# Tuning an antibody Fv against an archaeal glycosyltransferase 2-like protein

The target was a glycosyltransferase 2-like domain-containing protein from Candidatus Altarchaeales, possibly just one domain of the full protein. The site in question spanned helices, strands and loops, including the C-terminal end of the sequence shown.

Target sequence: MDKKISIIIPAYNEEKYIETTLSKLKEIKNREYENLEILVVENGSTDMTYEISKRYADADKNFKAFHLGKASAAIATNFGAKQATGEILMDTYTF

Starting Fv: VH: EVQLQQSGPDLVKPGASVKISCKTSGYTYKFTTFHWVKQSHGKSLEWIGGILLILDKISYNQKFKDKATMTVDKSSSTGYMELRSLTSEDSAVYYCTRADLSKYLTIGFDYWGQGTLVTVSS VL: DIQMTQTTSSLSASLGDRVTITCSASQGIYKNLNWYQQKPDGTVKLLIYYASKLQSGVPSRFSGSGSGTDYSLTISNLEPEDIATYYCQQSASRPYTFGGGTKLEIK

Predicted structure:
């Protein structure tokens, strides 16, 4: 009944912030909107951004983590859109 | 029906502040973003910033981060923008708008307020 | 910042004409391109999103196309209510940016 929403998170050197974002989305998925897919698309980080994101993806099938090497935020967003299975897409980078 | 209703026009003195409101109705806002746009007389539109309501994430156009402060009162479904230290360059029409992320692949501003004219006196 | 350019600032056409308005981006925006109509009274409406998708309630005489850096809006049968200024806007990267606008007048 609820449409599937895919949240695409392009990420570059976000190790200090990414876990806060992912834990908030996990809470929202569990309490407010169950049909939620989260895709982190890491694009060339030199910090722990990908490893943190992968930990969430390994723990919950609704979370996915990708790494692209150096790419623009737009390329990372479009990559996430191609991987997304949701009917509706939401891009957090444009914030 | 989706509506964004803005506060009326303001005539303000240089150096003062103004706070513009935008009351929204007719939709569930959980998966929406809320935005402000400036249009100086005879000129194009400039994105000031937006709020991603699901995460309470605020994003400013760097040009406006020292000029504008955006807030939302979720209980009244009303967004606010305060412009500070006003100069004649701040005289413009200011629009609120939204994007319903449950309907779009990208951020498209599908409903707009009627605009609020701010005039900074000389 | 991604610059959006509408090289034609003003355009005159006759009723019934087919009109094309163009917009270019300073870098690829991957179809993250929207078109807006601003009426003379200041009313703004979304016409086209994601380069080519027609917004609900918009007449089918409006269509959009393009990819990469080059995009266009076409009005296939110009009507009097189409007197307005048309803006393109990219949503690929913050800050979101608008073209300078193309003012359409009926001659």
């Amino acid at each position: 009944m609820d449409k599937k929403i895919s949240i695409i998170i392009p990420a570059y050197n976000e190790e200090k912030y990414i876990e806060t974002t992912l834990s908030k989305l996990k809470e929202i998925k569990n309490r407010e909107y169950e049909n939620l897919e989260i895709l982190v698309v890491e694009n060339g980080s030199t910090d722990m951004t990908y490893e943190i994101s992968k930990r969430y993806a390994d723990a919950d099938k609704n979370f996915k983590a990708f790494h692209l090497g150096k790419a623009s935020a737009a390329i990372a967003t479009n990559f996430g859109a191609k991987q997304a299975t949701g009917e509706i897409l939401m891009d957090t980078y444009t914030f | 029906e989706v509506q964004l209703q803005q506060s009326g026009p303001d005539l303000v003195k240089p150096g003062a502040s103004v706070k513009i409101s935008c009351k929204t109705s007719g939709y569930t806002y959980k998966f929406t973003t809320f935005h402000w746009v400036k249009q100086s007389h005879g000129k194009s539109l400039e994105w000031i910033g937006g709020i991603l309501l699901i995460l309470d994430k605020i994003s400013y156009n760097q040009k406006f981060k020292d000029k504008a402060t955006m807030t939302v009162d979720k209980s009244s479904s009303t967004g606010y923008m305060e412009l500070r230290s006003l100069t004649s360059e701040d005289s413009a029409v200011y629009y609120c708008t939204r994007a319903d992320l449950s309907k779009y692949l990208t951020i498209g501003f599908d409903y707009w307020g009627q605009g609020t004219l701010v005039t900074v006196s000389s | 910042d991604i610059q959006m350019t509408q090289t034609t600032s003003s355009l005159s056409a006759s009723l019934g004409d087919r009109v094309t308005i163009t917009c270019s981006a300073s870098q690829g925006i991957y179809k993250n391109l929207n078109w807006y109509q601003q009426k003379p009274d200041g009313t703004v409406k979304l016409l086209i999103y994601y380069a080519s998708k027609l917004q609900s309630g918009v007449p089918s005489r409006f269509s959009g196309s393009g990819s990469g850096t080059d995009y266009s809006l076409t009005i296939s049968n110009l009507e009097p209510e189409d007197i307005a200024t048309y803006y393109c806007q990219q949503s690929a990267s913050r800050p979101y940016t608008f073209g300078g606008g193309t003012k359409l007048e009926i001659k």

HC and LC denote the antibody's heavy and light chains, numbered sequentially along each chain rather than by an antibody scheme. Every structure and outcome here was computed, and none was measured.

Each trial was built on and compared with the best design so far, called the template. The first template was the starting Fv, which could not be placed on the target with confidence.

## 1. HC Y104T and LC Y30I

Two tyrosines gave way to smaller, β-branched residues, threonine in CDR-H3 and isoleucine in CDR-L1. Without a reliable starting pose, neither tyrosine had identifiable partners.

Predicted affinity stayed about the same, and the template was kept. Neither new residue touched the target consistently, so the trial revealed little about the site's preferences.

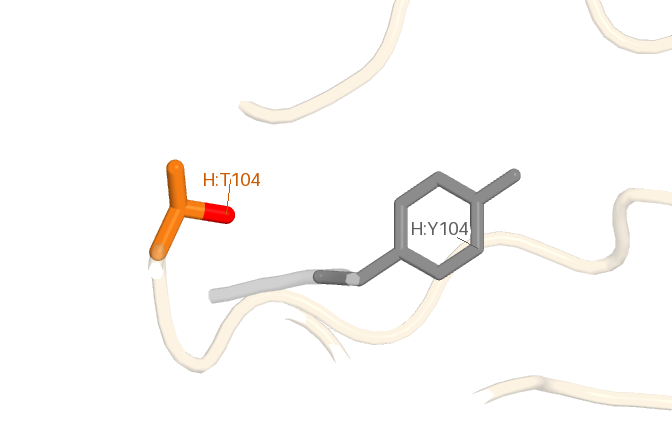
HC Y104T with the old binder laid onto the new pose, the old side chain gray and the new one orange; target residues, blue in close-ups, were too distant to draw here. The close-ups each come from a single predicted structure, whose polar contacts are dashed; only those that persist from model to model count as bonds in the text.

## 2. HC F31W, HC I54Y and LC A92Q

These substitutions enlarged side chains in CDR-H1, CDR-H2 and CDR-L3 and added a polar group to each. The original residues had no assignable contacts.

The combination was predicted to be harmful and was dropped. The pose remained uncertain, leaving no structural explanation and no way to single out one substitution.

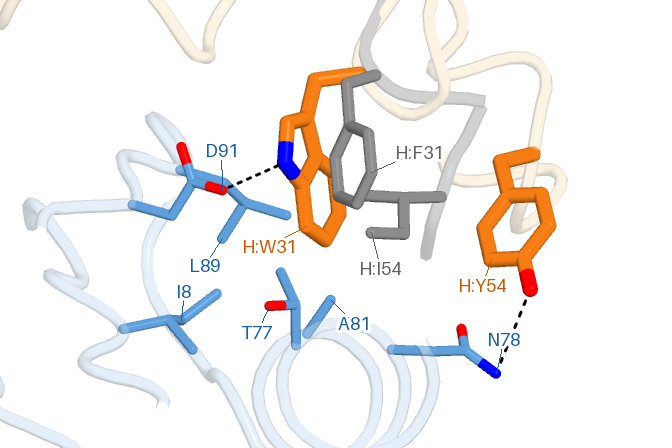
HC F31W and HC I54Y, with the old binder laid onto the new pose, alongside target I8, T77, N78, A81, L89 and D91.

## 3. HC D56S

Serine removed a negative charge from CDR-H2 while keeping the position polar. What the aspartate touched, if anything, was unknown.

The substitution was predicted to be harmless but brought no clear benefit, so aspartate stayed. The Fv still lacked a dependable placement.

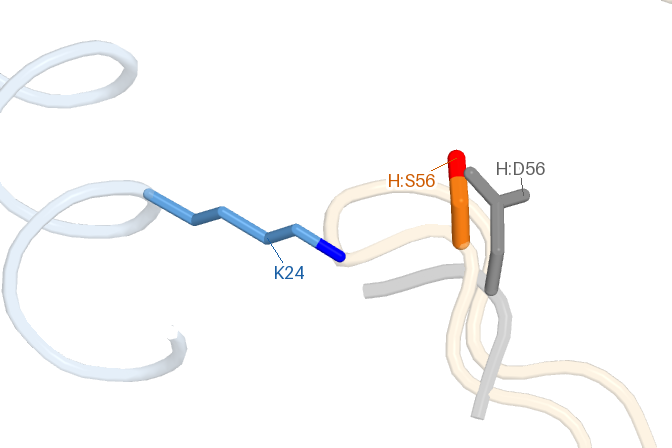
HC D56S shown with target K24.

## 4. HC L55Q and LC Y30L

A CDR-H2 leucine became a polar glutamine, and the CDR-L1 tyrosine became an aliphatic leucine. Neither old residue had known partners.

Predicted affinity decreased, and both substitutions were discarded. With the pose unresolved, contacts could not account for the loss.

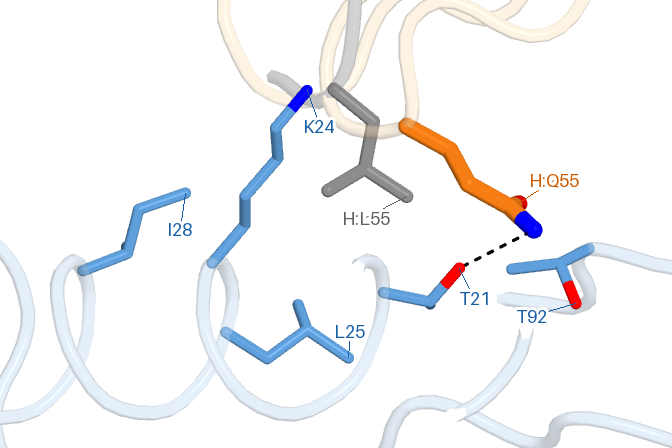
HC L55Q with target T21, K24, L25, I28 and T92.

## 5. LC R94I

In CDR-L3, a long, positively charged arginine with no established contacts was replaced by a compact, hydrophobic isoleucine.

This substitution was expected to enhance affinity, and it entered the template. The Fv could now be placed, although LC I94 only grazed target T94. So light a contact suggested that removing the arginine's charge or length mattered more than any new packing.

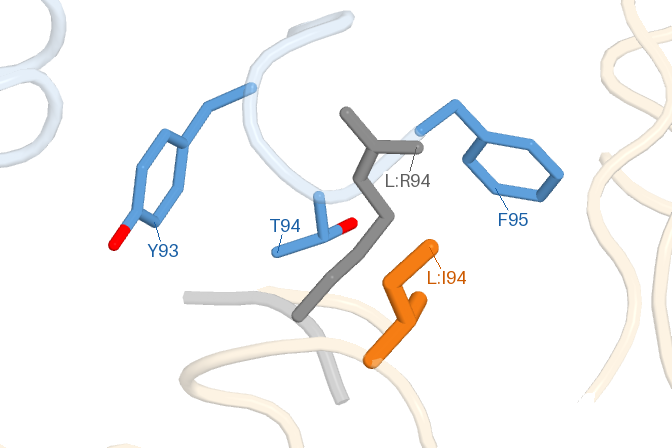
LC R94I with target Y93, T94 and F95.

## 6. HC I107R, LC K31N and LC N32F

CDR-H3 gained a positive charge, while CDR-L1 lost one and acquired an aromatic ring. None of the outgoing residues had engaged the target consistently.

Predicted affinity increased, and all three substitutions were carried forward. HC R107 formed a salt bridge with target D91 and a hydrogen bond to target T77. LC F32 lay against target A74, T77 and N78, whereas LC N31 found no regular partner. Nearby, LC Y30 picked up target I75, and LC Y50 hydrogen-bonded to target N78.

Arginine's guanidinium can serve a carboxylate and a hydroxyl at once, and a phenyl ring can cover the short side chains on a helix face. Both were plausible contributors, but the trial did not separate them.

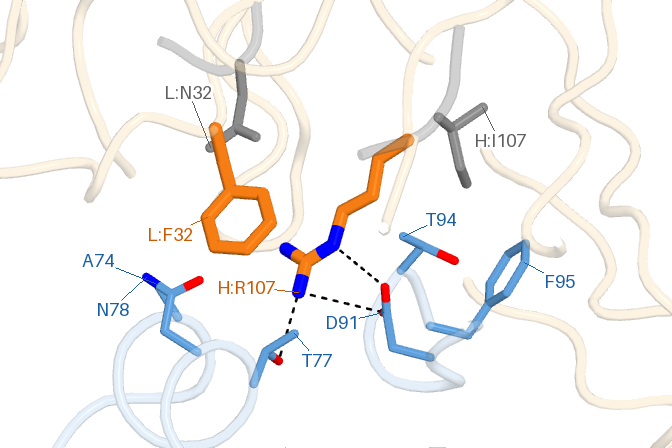
HC I107R and LC N32F with target A74, T77, N78, D91, T94 and F95.

## 7. HC A99P

Proline replaced an alanine at the base of CDR-H3 that had made no lasting target contact.

Predicted affinity increased sharply, making this the new template. The proline made no lasting contact either, and the differences appeared elsewhere. HC W47 and HC S59 settled against target T94, with the serine also hydrogen-bonding to its backbone, while HC L101 lost target M90.

Because proline restricts backbone rotation, it may have favored a CDR-H3 shape that seated the whole Fv better. That mechanism was an inference, but the gain belonged to this substitution alone.

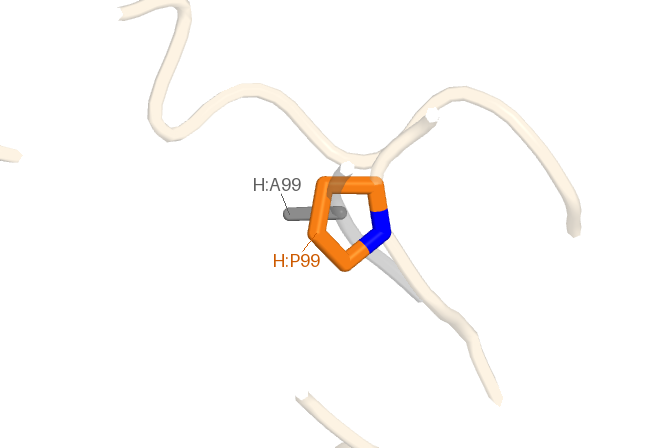
HC A99P with the old binder laid onto the new pose and no target residue near enough to draw.

## 8. LC Y50H

This CDR-L2 tyrosine had rested against target N78 and hydrogen-bonded to it. Histidine offered a smaller polar ring.

The change was expected neither to help nor to hurt, and the template kept its tyrosine. LC H50 did not hold on to the target, although HC L55 gained a contact with target T21. Either the tyrosine's interaction was worth little, as is common for hydrogen bonds that compete with water, or the new contact offset its loss.

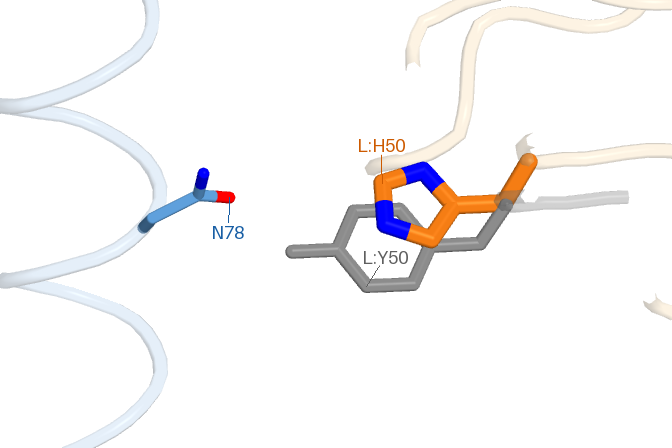
LC Y50H shown with target N78.

## 9. LC Y30T

By now LC Y30 lay against target A74 and I75, and its backbone hydrogen-bonded to target N78. Threonine removed the ring while retaining a hydroxyl.

Predicted affinity was essentially unchanged, so the template stood. LC T30 only brushed target A74 and N78, and HC L55 again reached target T21. The ring therefore seemed dispensable in this setting, despite its visible contacts.

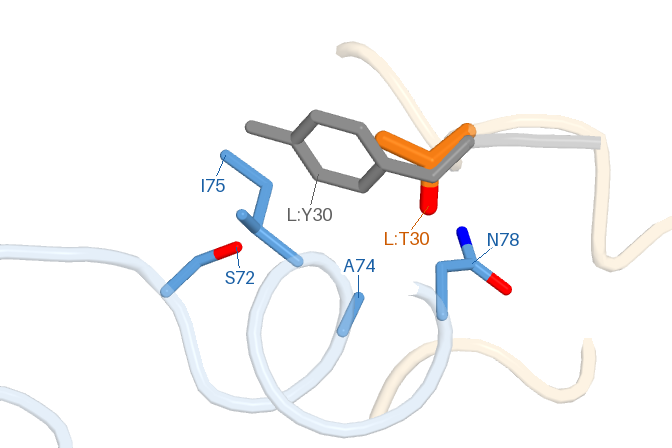
LC Y30T with target S72, A74, I75 and N78.

## 10. HC F31I, HC L52I and LC I94Y

HC F31 in CDR-H1 had nestled among target I5, I7, Y33, L36 and M90, and HC L52 in CDR-H2 had touched target T92 and F95. Both became isoleucine, while LC I94, which had contacted target T94, became tyrosine.

Together they were expected to reduce affinity greatly, and none was kept. HC I31 retained target I5 and M90 and added I88, but lost I7, Y33 and L36. HC I52 merely skimmed target M90 and T92, and LC Y94 had no consistent partner.

The salt bridge from HC K30 to target E32 also vanished, as did the contacts of HC T33 with target F95 and HC W47 with target T94. New contacts from HC I54 to target Y33 and from HC L55 to target T92 and F95 did not compensate.

Isoleucine probably filled the hydrophobic patch less well than phenylalanine, and its branching differs from leucine's despite their equal size. Still, any of the three substitutions could have driven the loss.

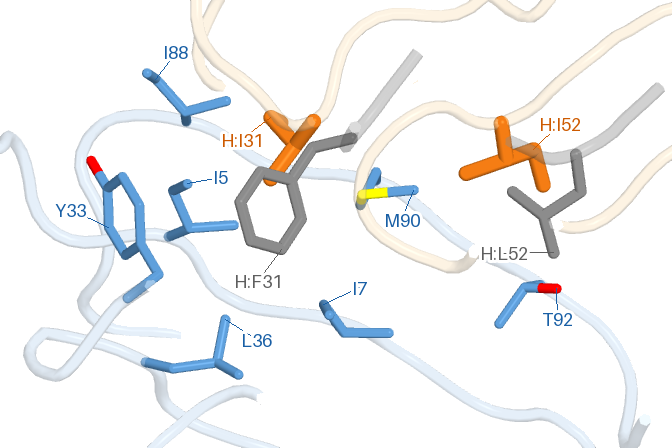
HC F31I and HC L52I with target I5, I7, Y33, L36, I88, M90 and T92.

## 11. HC K57R and LC I94L

Both substitutions were conservative. The CDR-H2 lysine had leaned on target F95, and the CDR-L3 isoleucine on target T94.

The pair was predicted to be helpful and joined the template. HC R57 hydrogen-bonded to target T21, while LC L94 maintained the contact with target T94. HC L55 also met target T21, and the backbone of LC A92 hydrogen-bonded to target Y93. In exchange, HC W47 and HC S59 let go of target T94.

Arginine's longer reach and leucine's different branching may each have improved the fit, though their shares were not resolved.

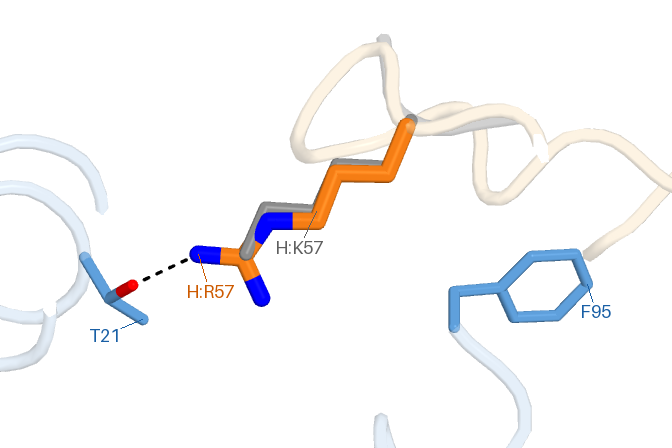
HC K57R with target T21 and F95.

## 12. HC T28N

One small polar residue replaced another at a CDR-H1 position that had no regular target partner.

No real change in affinity was predicted, and threonine was retained. The asparagine likewise stayed out of the interface. Elsewhere, LC L94 gained target F95 and LC Y96 lost target T94, apparently with little net effect.

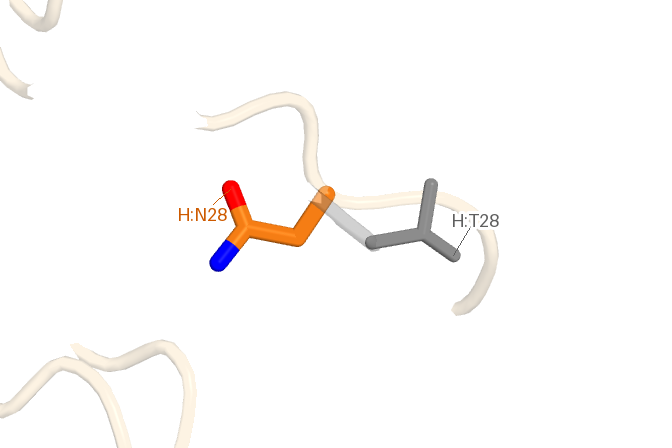
HC T28N, with no target residue within drawing distance.

## 13. HC R57K and HC S59R

In CDR-H2, HC R57 had hydrogen-bonded to target T21, and HC S59 had touched target F95. This trial restored lysine at the first position and put arginine at the second.

The combination was expected to hurt and was not adopted. HC K57 returned to target F95, giving up the bond to T21. HC R59 also contacted target F95 and hydrogen-bonded to the backbone of target T94. The lost bond, or crowding of two long cationic side chains around one ring, may have outweighed the new interaction.

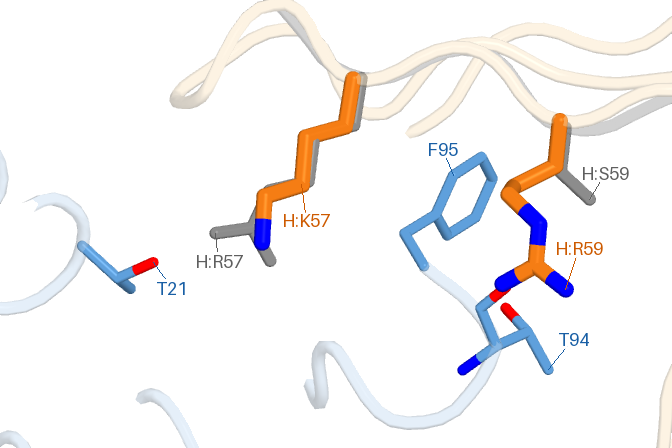
HC S59R and HC R57K with target T21, T94 and F95.

## 14. HC L53I

A CDR-H2 leucine without persistent target contacts was exchanged for its isomer.

Predicted affinity decreased, so leucine stayed. The isoleucine also lacked persistent contacts, and the interface offered no explanation. Branching next to the backbone might have disturbed the loop that positioned HC L52, I54 and L55.

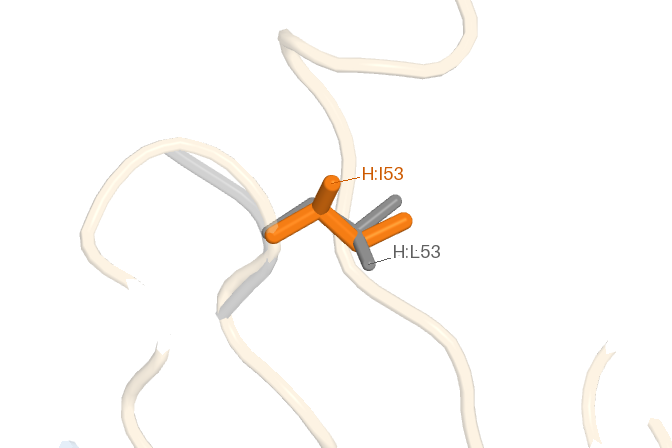
HC L53I, with no target residue close enough to show.

## 15. HC T33L, HC S102Y and HC R107Q

HC T33 in CDR-H1 had touched target F95. In CDR-H3, HC S102 had grazed target E87 and I88, while HC R107 had paired with target D91, hydrogen-bonded to T77 and lain against Y93. The first two side chains grew, and the third lost its charge.

This set was predicted to be very harmful, and the template was retained. HC L33 still touched target F95. HC Y102 hydrogen-bonded to target K3 and E87 and rested against E87 and I88, but HC Q107 made only a glancing contact with target T94. HC L52 gained target M90, and HC L105 lost target A81.

Losing the arginine seemed the likeliest cause, since the shorter, neutral glutamine cannot form a salt bridge. That substitution was never tested alone, however.

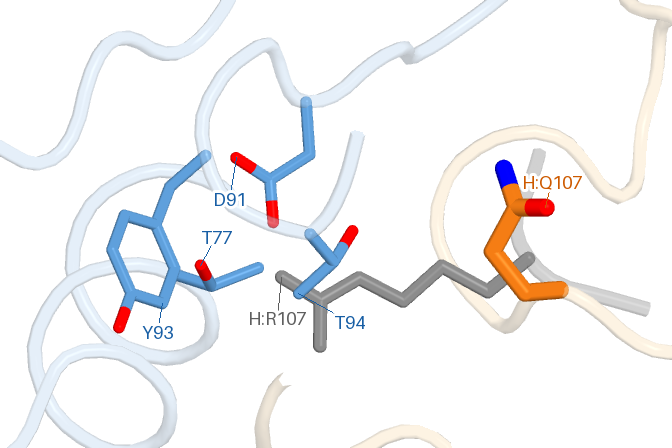
HC R107Q with target T77, D91, Y93 and T94.

## The resulting design

The best design overall was the template from trial 11, carrying HC K57R, A99P and I107R with LC K31N, N32F and R94L. Its predicted affinity was far above that of the starting Fv, and its interface was modelled with confidence.

Final Fv: VH: EVQLQQSGPDLVKPGASVKISCKTSGYTYKFTTFHWVKQSHGKSLEWIGGILLILDRISYNQKFKDKATMTVDKSSSTGYMELRSLTSEDSAVYYCTRPDLSKYLTRGFDYWGQGTLVTVSS VL: DIQMTQTTSSLSASLGDRVTITCSASQGIYNFLNWYQQKPDGTVKLLIYYASKLQSGVPSRFSGSGSGTDYSLTISNLEPEDIATYYCQQSASLPYTFGGGTKLEIK

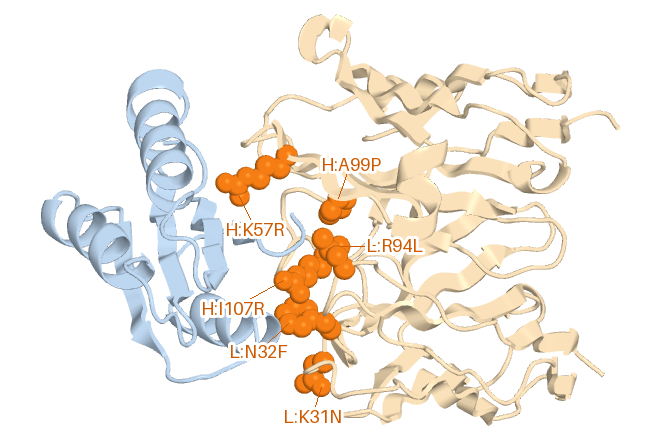
The whole final complex, with the target pale blue, the binder pale orange and side chains that differ from the start as orange spheres.

## What this target wanted from a binder

The predictions favored well-fitted hydrophobic side chains across the heavy chain. Phenylalanine at HC 31 covered the patch around target I5, I7, Y33, L36 and M90, and leucine at HC 52 met target T92 and F95. HC I54 and L55 lay along the target helix containing L25, while HC L101 and L105 reached target I88 and L89, respectively.

The favored polar contacts came from long, basic residues: arginine at HC 107 for target D91 and T77, arginine at HC 57 for target T21, and the unaltered lysine at HC 30 for target E32. On the light chain, the models favored phenylalanine at LC 32 against the target helix bearing A74 and N78, and an aliphatic residue at LC 94 beside target T94. The tyrosines at LC 30 and LC 50 each tolerated a smaller replacement.

The cleanest evidence, from single substitutions, supported proline at HC 99, leucine over isoleucine at HC 53, and isoleucine over arginine at LC 94. The first two suggested that loop shape mattered even without direct contact. Grouped substitutions argued, less specifically, against isoleucine at HC 31 and 52, tyrosine at LC 94, moving the arginine from HC 57 to HC 59, and neutralizing HC 107.